Side-chain variants of a minibinder against a bacterial GIY-YIG protein

The site on this bacterial GIY-YIG domain-containing protein posed a problem of mixed chemistry. Aromatic and aliphatic side chains lay among amides and charges, so a binder had to cover nonpolar surface without leaving polar groups buried and unpaired.

Target sequence: MSYLVYILKCSDNSYYVGITNNVEKRVWEHNQGIVRGYTFKRKPVRLVYFQEFKDVNEAIAFEKQLKGWRRVKKEALINKNIDKLKKLTKGYNSHPSSSSG

Starting minibinder, 77 residues: QLLNLSDDDLLRLFRRNAERTLRTVDRIVDDYARRVAANGGSTEASRGELSEEVMQGFRNIRAKHRRYIERLRREAQ

Modelled complex:
């Protein structure tokens, strides 16, 4: 069984982070108004990112961390701009092995 | 119990699962393209779970993920 963490861009340009085992069905459900909550008043939504995991615990932990990210980090991940994302994660954490280890 | 991932942990998980993710998005996009072709090129019959607007999202994800995988493969040489 595969688990997918996904990001939707909502009609108000906000982002929604979710987890599912069927991303194409889940996006459809959001747009049909079947999903209550954040996206219901912000349809239509557009899928902008997903990541598949084999391990459900990794998927849940990934979703939790991603929900806490600021917009600029989410956008770097969405665009697969890994160099920018590394800079954004290192800019605050200034202890990258700066000594001999 | 679930651990809070560091940002570095998240990037590691992203990299580790990158090829699996590409296979899934390729399958989704290819399946849609086959349905459209079987329907004479019309997307109207494909409006169930997958609309053209939704599929553009999957195509964009595929394009970005393919570039990332190509980068990973070059770096592994």
């Amino acid at each position: 069984m595969s688990y997918l963490v996904y990001i939707l861009k909502c009609s108000d340009n906000s982002y929604y982070v979710g987890i599912t085992n069927n991303v194409e069905k889940r996006v459809w459900e959001h747009n049909q108004g079947i999903v209550r909550g954040y996206t219901f008043k912000r349809k239509p939504v557009r899928l902008v990112y997903f990541q598949e995991f084999k391990d459900v615990n990794e998927a849940i932990a990934f979703e939790k961390q991603l929900k806490g990210w600021r917009r600029v980090k989410k956008e770097a991940l969405i665009n697969k701009n890994i160099d920018k994302l590394k800079k954004l994660t290192k800019g605050y954490n200034s202890h990258p092995s700066s000594s001999s280890g | 119990q679930l651990l809070n991932l560091s940002d570095d942990d998240l990037l590691r998980l992203f990299r580790r699962n990158a090829e699996r993710t590409l296979r899934t998005v390729d399958r989704i996009v290819d399946d849609y393209a086959r349905r459209v072709a079987a329907n004479g090129g019309s997307t109207e019959a494909s409006r169930g779970e997958l609309s053209e607007e939704v599929m553009q999202g999957f195509r964009n994800i595929r394009a970005k993920h393919r570039r990332y995988i190509e980068r990973l493969r070059r770096e592994a040489q």

All structures and effects on binding came from computation, and none was measured. Each candidate was made from the best design so far and compared with it, and its mutations were carried forward only if it ranked higher.

The first candidate combined L2H and E49Y in the binder's loops, where Leu2 had touched target Asn57 and Glu49 target Trp28. The pair was predicted to be tolerated. Tyr49 spread across target Glu24, Lys25 and Trp28, while His2 had no stable partner, so gain and loss may have cancelled.

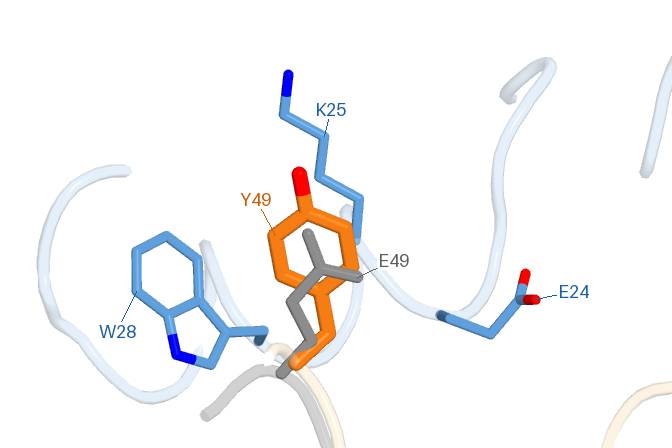
E49Y beside target Glu24, Lys25 and Trp28, with the old side chain gray, the new one orange and target residues blue. These views use one predicted model apiece and draw its polar contacts as dashes; the text goes by what most predictions agree on, which may be fewer bonds.

F14Y, R20H and K64L came next. In helix 1, Phe14 had rested against target Tyr49, Leu77, Lys80 and Ile82, and Arg20 against target Glu52; in helix 2, Lys64 had hydrogen-bonded to target Asn79. By the model, this candidate was less likely to bind. Tyr14 hydrogen-bonded to target Lys80 but left Ile82, while His20 and Leu64 only grazed the target. A hydroxyl in largely nonpolar surroundings may have been costly, although no mutation was isolated.

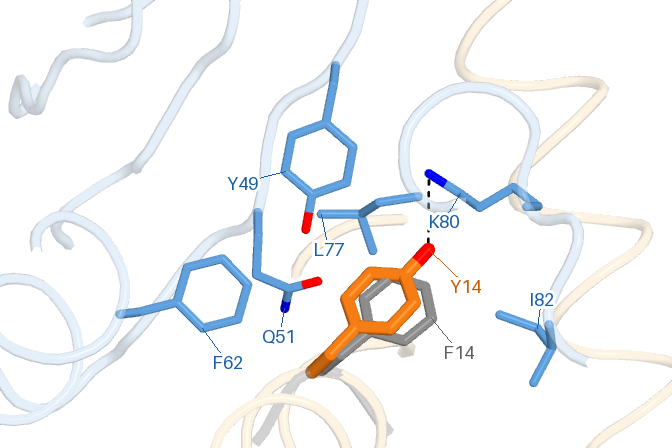
F14Y among target Tyr49, Gln51, Phe62, Leu77, Lys80 and Ile82.

Y68F removed the hydroxyl from a helix 2 ring that lay against target Ile82. Predicted binding was essentially unchanged. Phe68 touched target Lys80 and Ile82, suggesting that the ring sufficed.

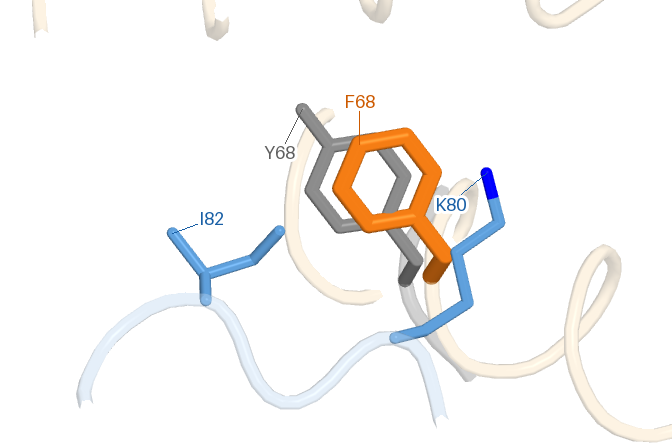
Y68F beside target Lys80 and Ile82.

I69V shortened a helix 2 residue that had no persistent target contact. It was predicted to be advantageous and was carried forward. Val69 also stayed off the target. Binder Thr21 gained packing against target Gln51, but the contacts did not explain the improvement.

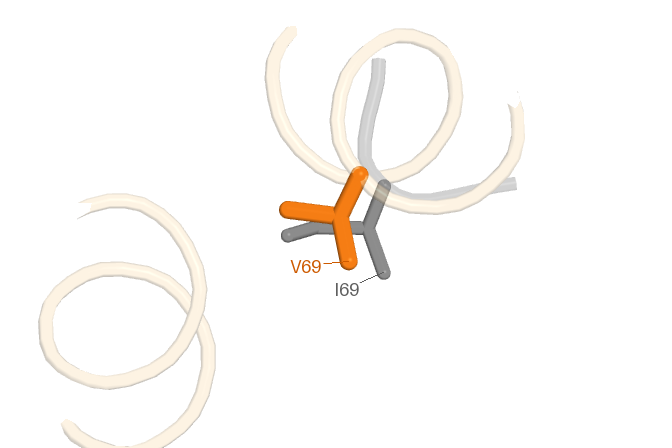
I69V, with no target residue near enough to draw.

F58V and H65E altered helix 2, where Phe58 had covered target Val23, Glu24, Leu47 and Phe50, and His65 had leaned on target Lys80. The model found binding about as likely as before. Val58 merely brushed target Leu47, but Glu65 formed a salt bridge with target Lys80, which may have offset the lost packing.

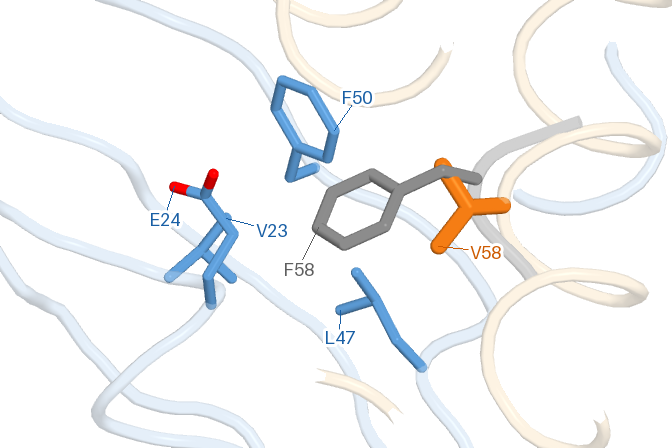
F58V near target Val23, Glu24, Leu47 and Phe50.

L3M replaced a binder loop leucine that skimmed target Ala61. The mutation was predicted to be tolerated. Met3 made only glancing contact with target Glu58 and Ala61, probably too little to matter.

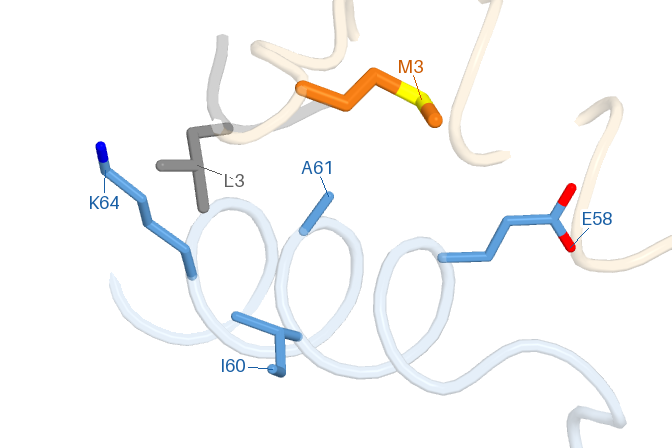
L3M near target Glu58, Ile60, Ala61 and Lys64.

L10M, L13S and F14M were combined in helix 1. Leu10 had contacted target Phe62, Gln65 and Trp69; Leu13, target Phe53, Glu58 and Phe62; and Phe14, the patch around target Leu77. By the model, the candidate was more likely to bind, and it became the best design so far. Met10 additionally reached target Leu66, Ser13 hydrogen-bonded to target Gln51 and Glu58, and Met14 lay against target Phe62, Leu77 and Leu85. Flexible methionines plausibly fitted the nonpolar surface while serine satisfied its polar edge, but their contributions could not be separated.

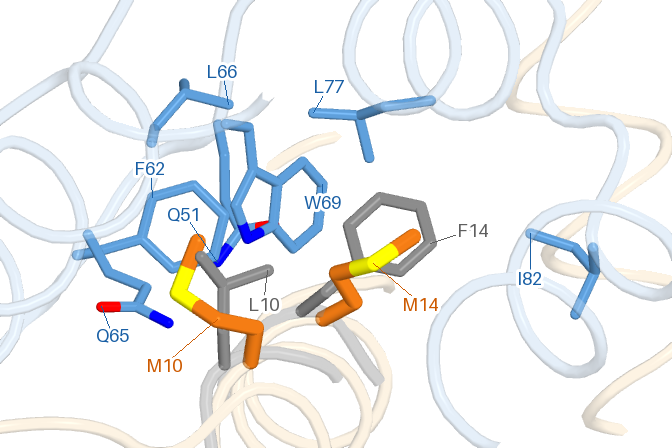
F14M and L10M among target Phe62, Gln65, Leu66, Trp69 and Leu77.

D7N and R20M removed two charges from helix 1. Asp7 had formed hydrogen bonds with target Gln65 and Trp69 and a salt bridge with target Lys73, while Arg20 had touched target Glu52 and Phe53. The predicted effect was neutral. Asn7 held only a hydrogen bond to target Lys73, and Met20 extended to target Lys54. Hydrogen bonds regained elsewhere with target Gln51 may have compensated.

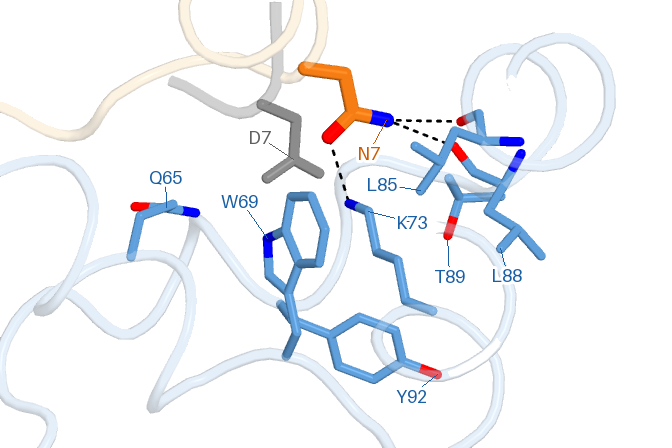
D7N near target Gln65, Trp69, Lys73 and Thr89.

T24H enlarged a helix 1 residue that touched target Phe50 and hydrogen-bonded to target Glu52. It was predicted to be tolerated. His24 preserved both interactions and reached target Leu4, apparently filling much the same role as threonine.

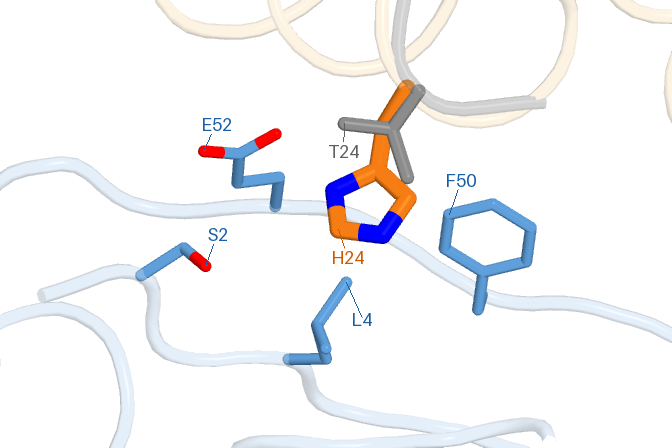
T24H beside target Leu4, Phe50 and Glu52.

R20V put a short, branched side chain where binder Arg20 had lain along target Glu52 and Phe53. By the model, binding was neither more nor less likely. Val20 retained contact with target Glu52, suggesting that a positive charge was unnecessary here.

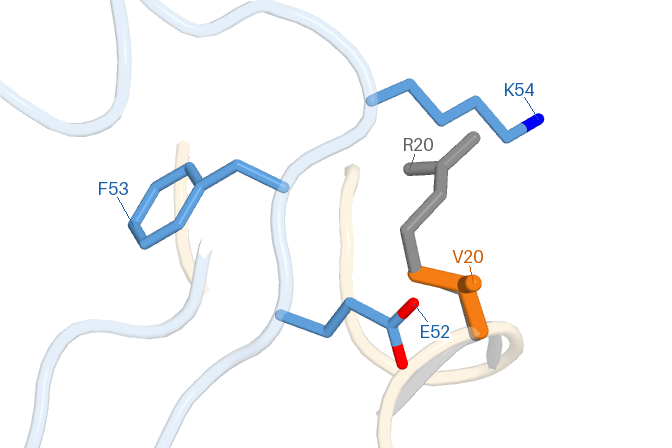
R20V beside target Glu52, Phe53 and Lys54.

D7I and R16E replaced the helix 1 residues that formed salt bridges with target Lys73 and Glu58, respectively. Together they were predicted to be tolerated. Ile7 nestled against target Trp69, Leu85, Thr89 and Tyr92, whereas Glu16 sat near the like charge of target Glu58. New nonpolar contact may have balanced the poorer electrostatics.

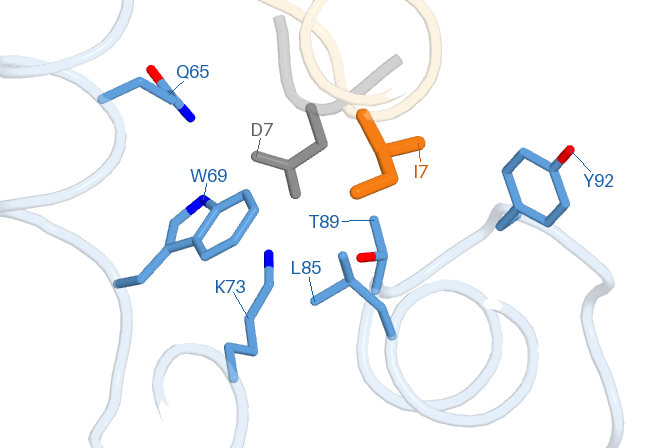
D7I among target Trp69, Lys73, Leu85, Thr89 and Tyr92.

M10I, N17W and I28M also fell in helix 1. Met10 had contacted target Phe62, Gln65, Leu66 and Trp69, Asn17 had hydrogen-bonded to target Glu58, and Ile28 had touched target Glu24. The combination was predicted to be damaging. Met28 added target Phe50, but Ile10 no longer reached target Leu66. Trp17 pressed against target Glu58, which lost both that hydrogen bond and its salt bridge with binder Arg16. The bulky indole may have disrupted this polar cluster, though the other mutations could have contributed.

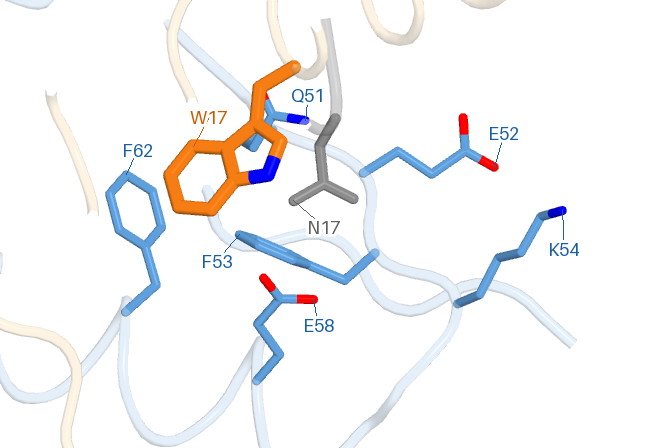
N17W among target Gln51, Phe53, Glu58 and Phe62.

L2V and H65D changed binder Leu2, by then without a regular partner, and binder His65, which hydrogen-bonded to target Lys80. Modelled binding stayed about level. Val2 touched target Asn57, Ile60 and Ala61, and Asp65 formed a salt bridge with target Lys80, perhaps exchanging one adequate polar interaction for another.

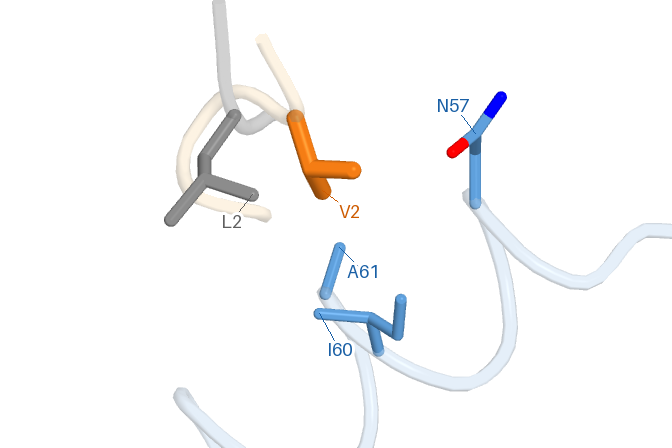
L2V beside target Asn57, Ile60 and Ala61.

K64Q replaced the helix 2 lysine that hydrogen-bonded to target Asn79. It was predicted to be tolerated. Gln64 only grazed target Ile78, Asn79 and Lys80, so that bond probably contributed little.

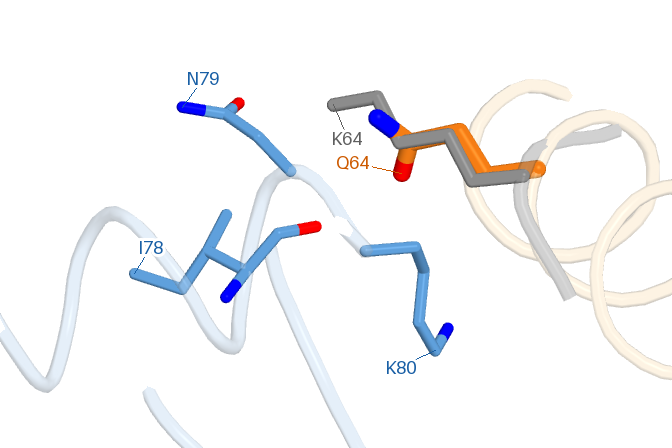
K64Q near target Ile78, Asn79 and Lys80.

R16N and Y68Q altered both helices. Arg16 had paired with target Glu58, and Tyr68 had rested on target Lys80 and Ile82. The model rated this candidate less likely to bind. Asn16 made no lasting contact, and Gln68 kept only target Lys80. Because earlier candidates had tolerated R16E and Y68F, losing the ring over target Ile82 was the likelier cause, though it was not tested alone.

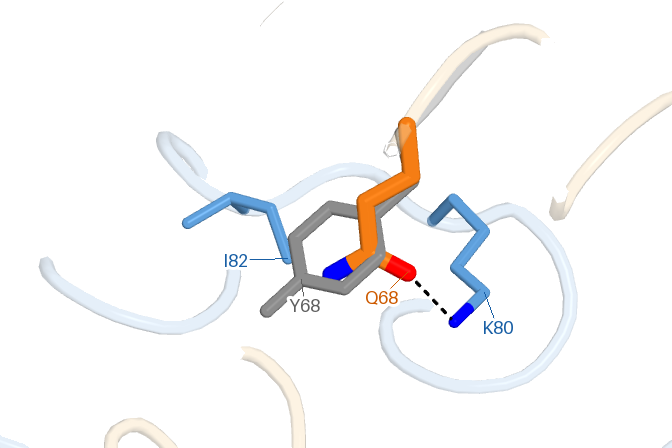
Y68Q beside target Lys80 and Ile82.

V54E and I61V lay in helix 2, where Val54 had touched target Val27 and Ile61 the target strand from Leu47 to Phe50. The pair was predicted to be advantageous and joined the best design so far. Glu54 kept the contact with target Val27 and hydrogen-bonded to target Asn31, while Val61 gave up target Tyr49. Binder Leu50 and Phe58 also reached target Val27. The new bond, closer seating of the helix, or both could have been responsible.

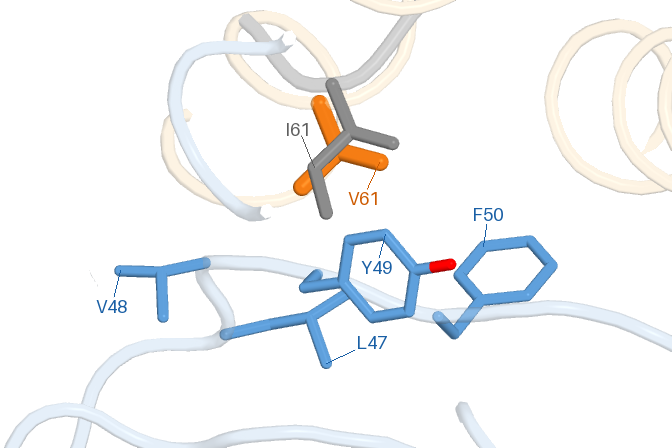
I61V against target Leu47, Val48, Tyr49 and Phe50.

L5I was then combined with Y68F. In the binder's first loop, Leu5 had touched target Ala61 and Phe62 and made a backbone hydrogen bond to target Gln65; Tyr68 had covered target Lys80 and Ile82. Predicted binding changed little. Ile5 contacted target Ala61 and Gln65, and Phe68 kept both partners, consistent with conservative replacements.

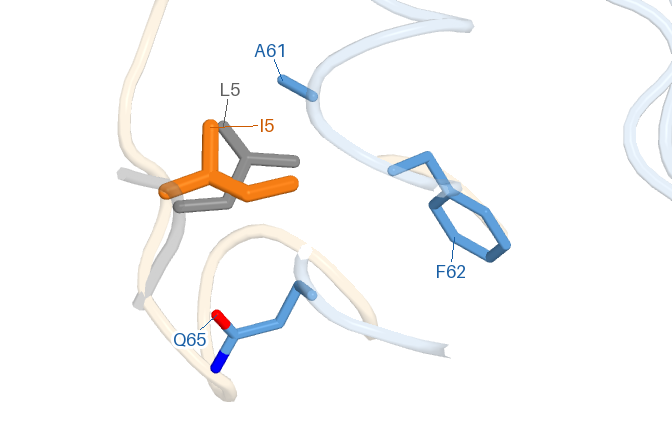
L5I beside target Ala61, Phe62 and Gln65.

L11F and R47V replaced a helix 1 leucine against target Leu85 and a loop arginine that scarcely reached target Trp28. The pair was predicted to be tolerated. Phe11 added target Lys86 and Val47 settled against target Trp28, so extra contact at these spots seemed to offer little.

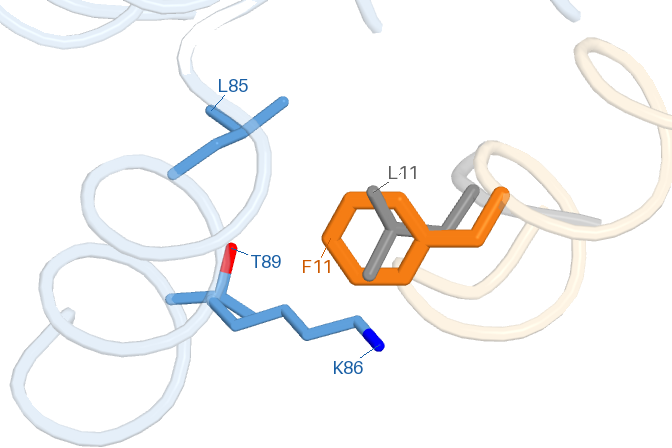
L11F beside target Leu85, Lys86 and Thr89.

The best design overall carried L10M, L13S, F14M, V54E, I61V and I69V. By the model, it was far more likely to bind than the start, and its interface was predicted with confidence.

Final sequence: QLLNLSDDDMLRSMRRNAERTLRTVDRIVDDYARRVAANGGSTEASRGELSEEEMQGFRNVRAKHRRYVERLRREAQ

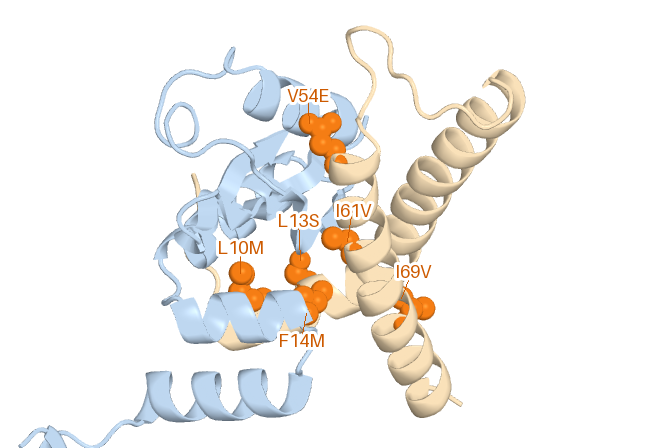
The final complex, with the target pale blue, the binder pale orange and side chains that differ from the start as orange spheres.

The predictions favored a binder whose first helix placed flexible nonpolar side chains at positions 10 and 14, against target Phe62, Leu66, Trp69 and Leu77, and small polar ones at 13 and 17, beside target Gln51 and Glu58. Binder Thr21, Thr24 and Val25 covered target Phe50. On the second helix, they favored glutamate at 54 near target Asn31 together with valine at 61 on the target strand, a polar or acidic partner for target Lys80 at 65, an aromatic ring at 68 over target Ile82, and valine at 69. Binder positions 7, 20 and 24 accepted varied chemistry. The changes to avoid, each inferred from a combined candidate, were tyrosine at 14, a bulky aromatic at 17 and loss of the ring at 68.